The binder, a helical minibinder of 65 residues, covered a surface of methionine–tRNA ligase made of short strands and their neighbouring loops, where basic and acidic side chains lay beside a small hydrophobic patch.

Target sequence: MMDNITFEDFQKMDLRVAEIISCEDVEGADKLYKLTIDVGEVRTIVAGIKQFYKKEALVGKKIVVVANLEPRKIRGIMSHGMLLAASNDSHTSVVLLTLDKDIASGSRIS

Starting binder sequence: SELMRRIIAELKELREEYDDLVKQMGRKEAVFFLFGDGPEESLRKQGVSPEEIKALLNEFFPELQ

On the target, the stretch from Glu70 to Gly76 presented Arg72, Lys73, Ile74 and Arg75, while a nearby loop carried Asp30, Lys31 and Leu32. The binder's first helix lay along the former stretch, its second helix reached both, and its third also approached Asp30 and Arg75. All structures and binding outcomes here were computed, not measured. Each trial was compared with the baseline, the best design up to that point.

## Trial 1: Glu59Arg

Glu59Arg, in the binder's fourth helix, gave a much lower predicted affinity. Glu59 had made no steady contact with the target, yet the variant could not be placed on it with confidence. The contacts did not explain this, although reversing a charge may have been unfavourable near so basic a surface. The starting design remained the baseline.

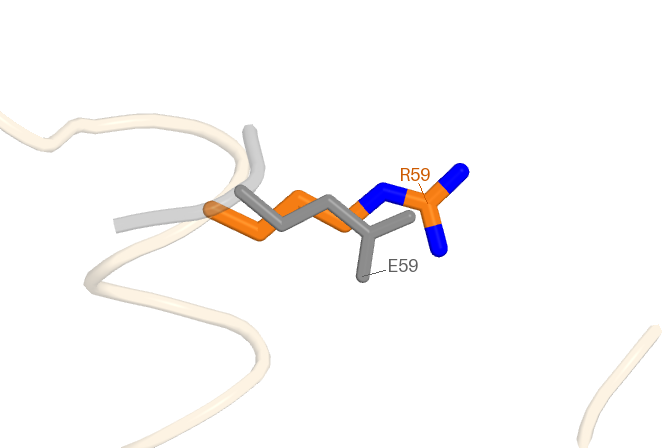
Glu59Arg is shown with no target residue near enough to draw; in the close-ups, the old side chain is gray, the new one orange and target residues blue. In every panel, a dashed line is a polar contact in that particular model; a bond that most other predictions lack is treated as absent in the text.

## Trial 2: Lys45His

Predicted affinity was lower with Lys45His in the third helix. Lys45 had formed a salt bridge with the target's Asp30, and with histidine the binding mode became uncertain. Histidine is shorter and mostly uncharged at neutral pH, so it probably could not sustain that pairing. Lys45 was kept.

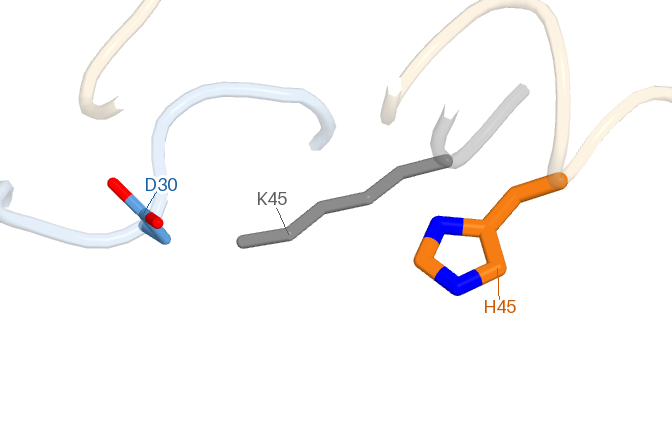
Lys45His is shown with the target's Asp30.

## Trial 3: Phe32Leu

Phe32Leu, in the second helix, lowered predicted affinity sharply. The phenylalanine ring had rested against the target's Lys31 and Gly48, whereas the variant yielded no reliable complex. A flat ring can lie along a lysine's hydrocarbon stem and over the backbone that a glycine leaves exposed. The smaller, branched leucine was probably a poor fit for that surface, and it was dropped.

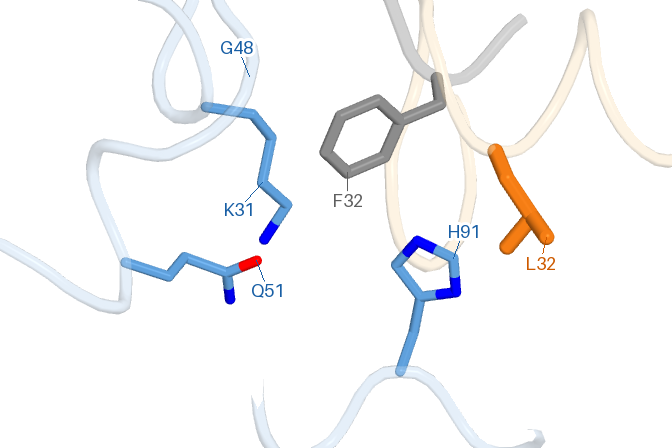
Phe32Leu is shown with the target's Lys31, Gly48, Gln51 and His91.

## Trial 4: Glu63Asp

With Glu63Asp, in the loop near the binder's C-terminus, predicted affinity was lower. Glu63 had no lasting contact with the target, and aspartate preserved its charge, but the variant's position on the target was left in doubt. Nothing in the contacts accounted for the result. The baseline was unchanged.

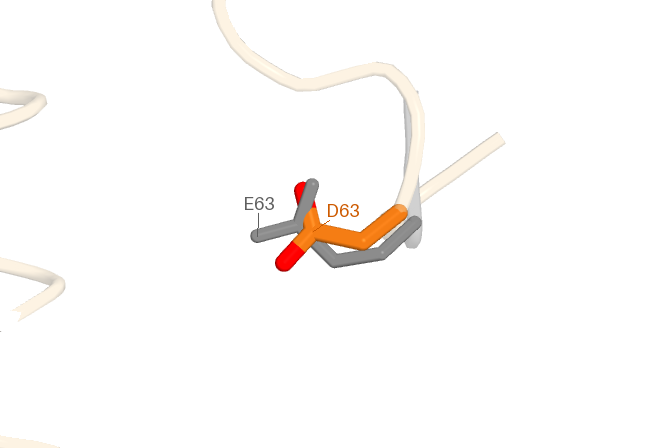
Glu63Asp is shown with no target residue close enough to appear.

## Trial 5: Leu14Phe, Gln24Leu and Phe35Ser

Leu14Phe and Gln24Leu in the first helix, combined with Phe35Ser in the second, produced a far lower predicted affinity. In the baseline, Leu14 had leaned on the target's Arg75, Gln24 had lain against Arg72, and Phe35 had only grazed Arg75. No dependable pose emerged for the variant. Extra bulk at position 14, lost polarity at 24 or the removal of a ring that might support the binder's fold could each have contributed. None of the mutations was kept.

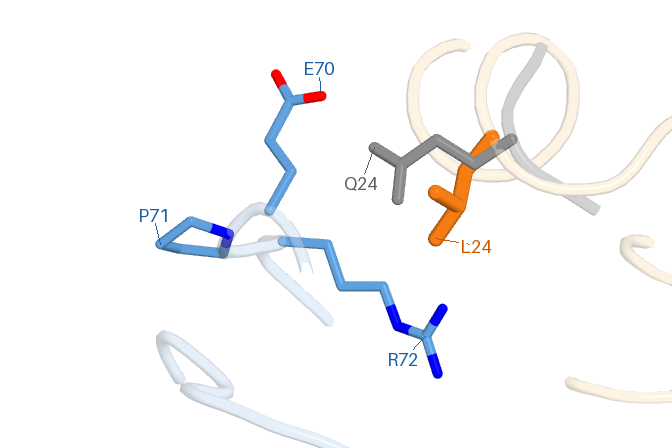
Gln24Leu is shown with the target's Glu70, Pro71 and Arg72, with the variant laid onto the baseline's pose.

## Trial 6: Asp19Pro, Met25Gln and Asp37Glu

Asp19Pro and Met25Gln in the first helix, combined with Asp37Glu in the loop after the second, produced a far higher predicted affinity. Position 19 had no steady target contact before or after. Gln25 lay against the target's Arg72, as methionine had, and added a hydrogen bond to it, which suits an amide oxygen beside a guanidinium group. Glu37 kept the salt bridge with the target's Lys31, also pressed against that side chain, and no longer sat close to the like-charged Asp30.

Elsewhere, the binder's Phe33 gained contact with the target's Val46, and Glu13 exchanged its salt bridge with Lys73 for a hydrogen bond to the backbone of Gly76. Proline often bends a helix and might have encouraged this resettling, but the trial could not assign credit to any one mutation. All three entered the new baseline.

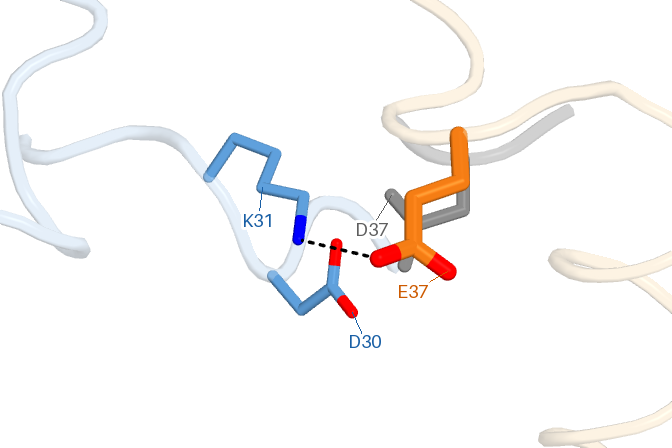
Asp37Glu is shown with the target's Asp30 and Lys31.

## Trial 7: Gln24His, Phe32Asp and Phe33Met

Predicted affinity was much lower when Gln24His, Phe32Asp and Phe33Met were made together. Gln24 had been beside the target's Arg72, Phe32 had covered Lys31 and Gly48, and Phe33 had sat in the hydrophobic patch of Leu32, Val46 and Ile74. The variant had no well-defined placement. Losing both adjacent rings, one of them to a small charged group, was a plausible cause, though the effects could not be separated. The baseline stood.

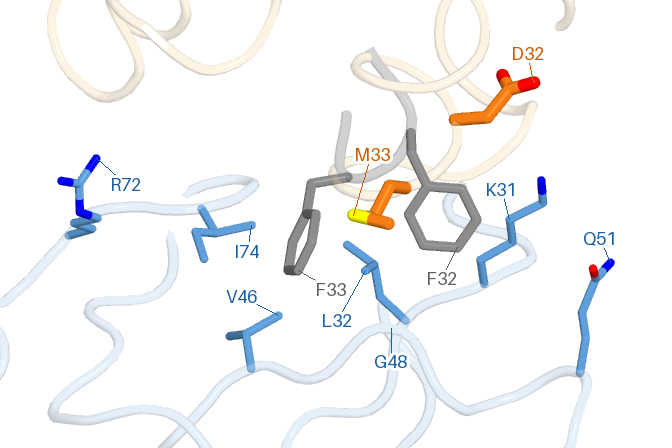
Phe33Met and Phe32Asp are shown with the target's Lys31, Leu32, Val46, Gly48, Gln51, Arg72 and Ile74.

## Trial 8: Glu37Asp

Glu37Asp, which restored the original loop residue, raised predicted affinity. Aspartate retained the salt bridge with the target's Lys31 while giving up glutamate's additional packing against it. That packing therefore seemed dispensable, and the shorter acid may have held the charge pair with less flexibility. The result also suggested that the gain in trial 6 had come from Pro19, Gln25 or both. The baseline now carried those two residues with Asp37.

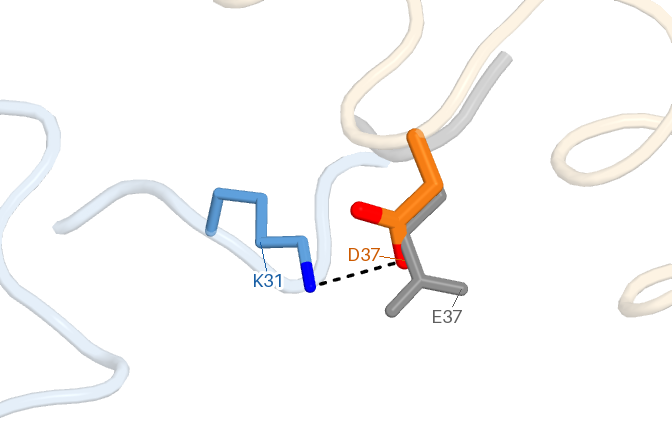
Glu37Asp is shown with the target's Lys31.

## Trial 9: Glu10Ser

Glu10Ser, in the first helix, led to a lower predicted affinity. Glu10 had both lain against the target's Arg75 and formed a salt bridge with it, while serine scarcely reached the arginine. The loss of length and negative charge was the likely reason, and Glu10 stayed.

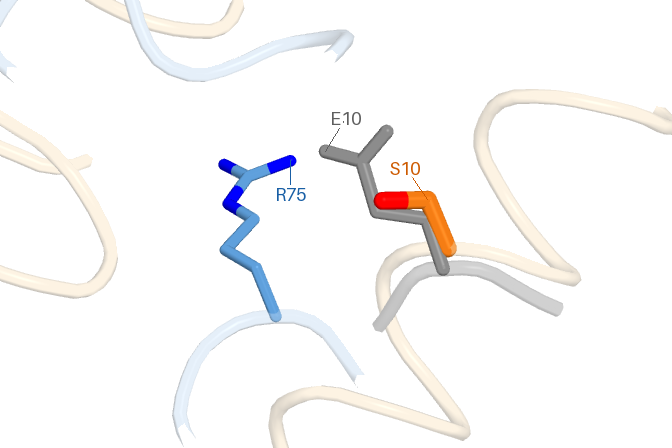
Glu10Ser is shown with the target's Arg75.

## Trial 10: Glu10Val, Phe32Tyr and Asp37Phe

The combination of Glu10Val, Phe32Tyr and Asp37Phe brought a large drop in predicted affinity. It removed the acids that had paired with the target's Arg75 and Lys31, and added a hydroxyl to the ring that had covered Lys31 and Gly48. No trustworthy complex resulted. The lost charge pairs offered a reasonable explanation, so the trial said little about tyrosine on its own. The variant was set aside.

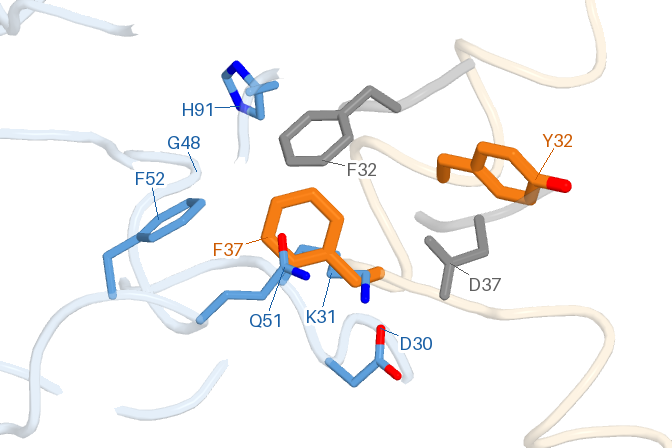
Phe32Tyr and Asp37Phe are shown with the target's Asp30, Lys31, Gly48, Gln51, Phe52 and His91, with the variant superposed on the baseline's pose.

## Trial 11: Leu34Phe

Predicted affinity was lower after Leu34Phe in the second helix. The backbone of Leu34 had hydrogen-bonded to the target's Arg75, and phenylalanine preserved that bond while adding contact with Ile74. The binder's Gln24 also came to rest against the target's Glu70, but Phe32 lost its contact with Gly48. The larger ring may have nudged the helix out of position, costing more than the new packing returned. Leu34 was retained.

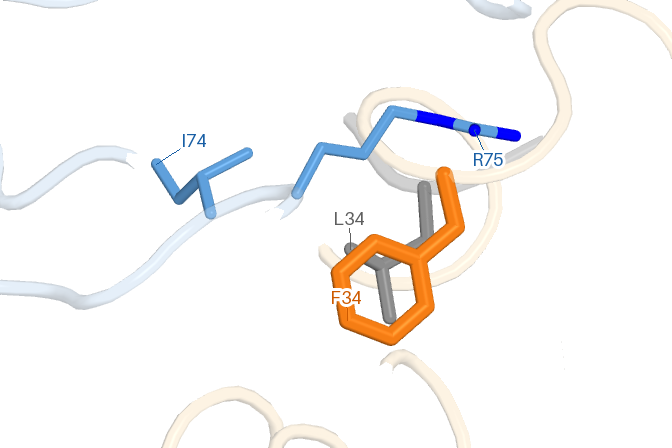
Leu34Phe is shown with the target's Ile74 and Arg75.

## Trial 12: Leu14Met, Glu17Gln and Phe33Asn

Together, Leu14Met, Glu17Gln and Phe33Asn made predicted affinity far lower. Leu14 had supported the target's Arg75. Glu17 had stretched along Lys73, Ile74 and Arg75 and hydrogen-bonded to the backbone of Arg75 and Gly76, while Phe33 had covered Leu32, Val46 and Ile74. How the variant would sit was unresolved. Glutamine is a weaker acceptor than glutamate for backbone NH groups, and asparagine is ill suited to a hydrophobic patch, but no single mutation could be blamed. All were discarded.

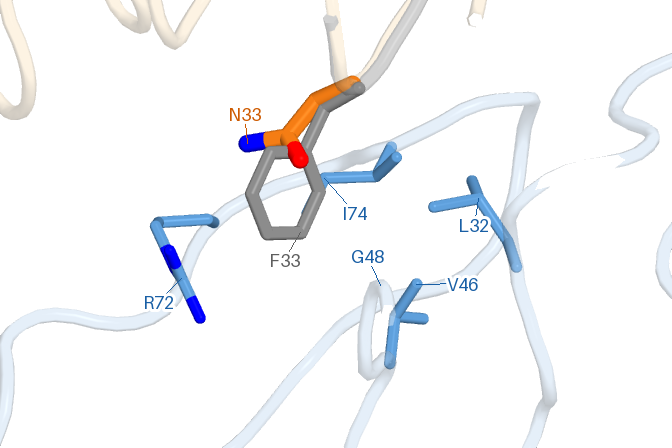
Phe33Asn is shown with the target's Leu32, Val46, Gly48, Arg72 and Ile74, with the variant overlaid on the baseline's pose.

## Trial 13: Gln24His

Gln24His on its own resulted in a much lower predicted affinity. In this baseline, Gln24 only brushed the target's Glu70, Pro71 and Arg72. Histidine engaged them more closely, hydrogen-bonding to Glu70 and Arg72 and lying against the arginine. However, the binder's Gln25 lost its hydrogen bond to Arg72, and Phe33 lost contact with Val46. Both interactions had appeared with the gain in trial 6, so histidine may have displaced contacts more valuable than its own. It could also have contributed to the decline in trial 7. Gln24 remained.

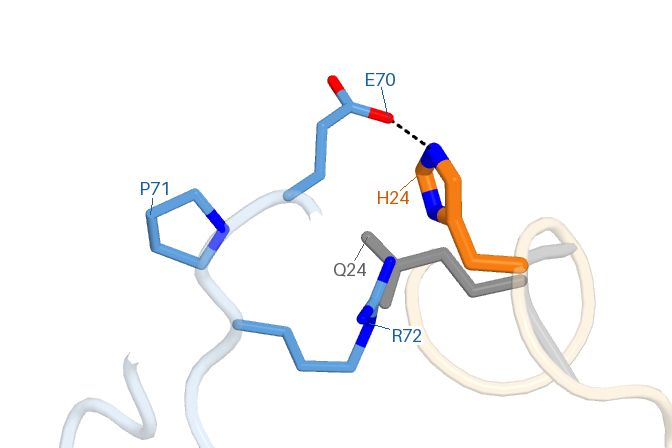
Gln24His is shown with the target's Glu70, Pro71 and Arg72.

## Trial 14: Leu21Glu

Leu21Glu, in the first helix, cut predicted affinity steeply. Leu21 had nestled against the target's Arg72 and Ile74, and the glutamate variant found no convincing binding mode. An acid might seem a natural partner for arginine, but this position probably faced the arginine's nonpolar stem and the isoleucine, where burying a charge would be costly. The baseline kept its leucine.

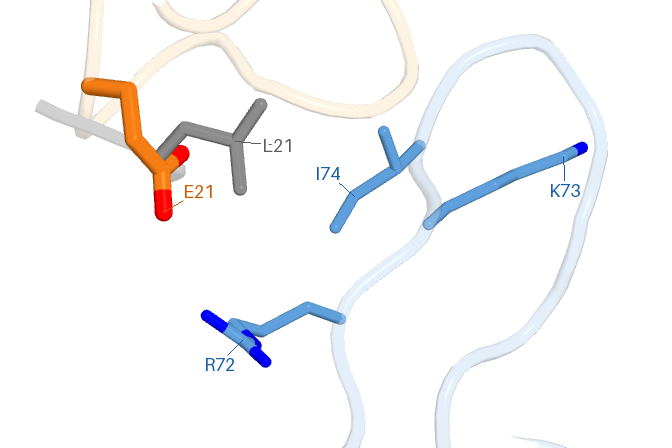
Leu21Glu is shown with the target's Arg72, Lys73 and Ile74, with the variant placed in the baseline's pose.

## Trial 15: Leu14Met

Made alone, Leu14Met gave a far lower predicted affinity. Leu14 had sat against the target's Arg75, and with methionine the complex could no longer be modelled reliably. Both residues are hydrophobic, so leucine's compact, branched shape seemed to matter, either for the arginine or for the binder's own packing. That reading also fitted the phenylalanine in trial 5, and this mutation might have been enough to explain trial 12. It was not carried forward.

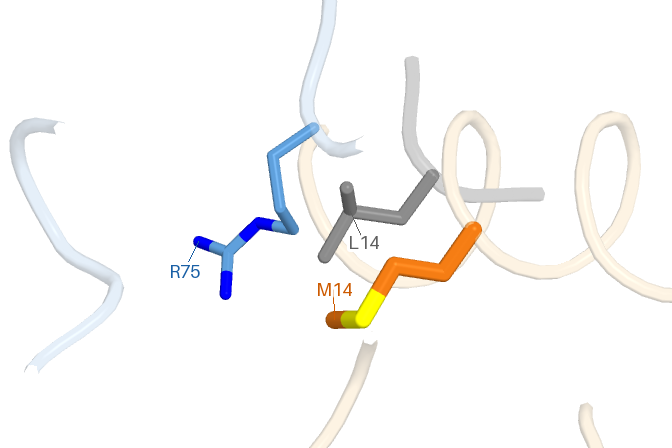
Leu14Met is shown with the target's Arg75.

## Trial 16: Glu13Met

With Glu13Met in the first helix, predicted affinity was higher. Glu13 had hydrogen-bonded to the backbone of the target's Gly76, whereas methionine lay against Arg75. Since the binder's Glu10 already paired with that arginine's charge and Glu17 already bonded to Gly76, a nonpolar side chain along the arginine may have been more useful than another acid. Met13 joined the baseline.

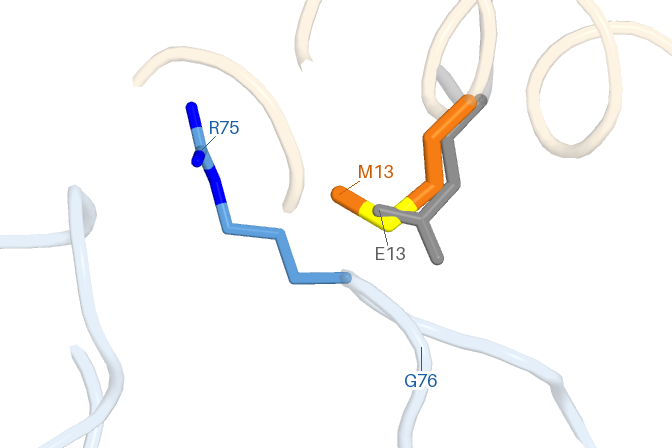
Glu13Met is shown with the target's Arg75 and Gly76.

## The best design and what the target favoured

The design from trial 16 was the best overall. It differed from the start by Glu13Met, Asp19Pro and Met25Gln, and had a confidently modelled interface and a much higher predicted affinity.

Final binder sequence: SELMRRIIAELKMLREEYPDLVKQQGRKEAVFFLFGDGPEESLRKQGVSPEEIKALLNEFFPELQ

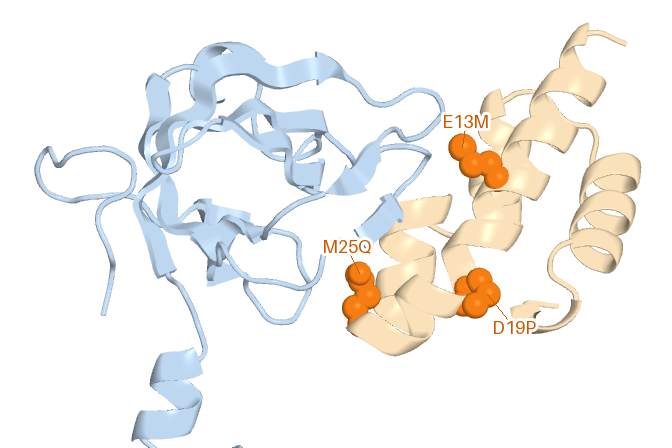
The final complex is shown with the target in pale blue, the binder in pale orange and the side chains that differ from the start as orange spheres.

The predictions favoured a binder that surrounded the target's Arg75, with an acid at position 10 for its charge, Met13 and Leu14 for nonpolar packing, and the backbone of Leu34 for a hydrogen bond. Binder Glu17 held the adjacent target backbone, and Phe33 covered the patch of Leu32, Val46 and Ile74, though neither was tested alone. Near the target's Arg72 and Ile74, the preferred arrangement was a hydrophobic Leu21 with glutamines at 24 and 25. The benefit of Gln25 was never separated from that of Pro19. At the other side of the site, the predictions favoured Phe32 over the target's Lys31 and Gly48, a short acid at 37 for Lys31, and Lys45 for Asp30.

They disfavoured a charge at binder position 21, a short neutral side chain at 10, histidine at 24 or 45, and extra bulk at 34. Even mild hydrophobic exchanges at 14 and 32 were costly, as were the changes tried at 59 and 63, away from the interface. Added contacts did not raise predicted affinity when they came at the expense of those already holding the site.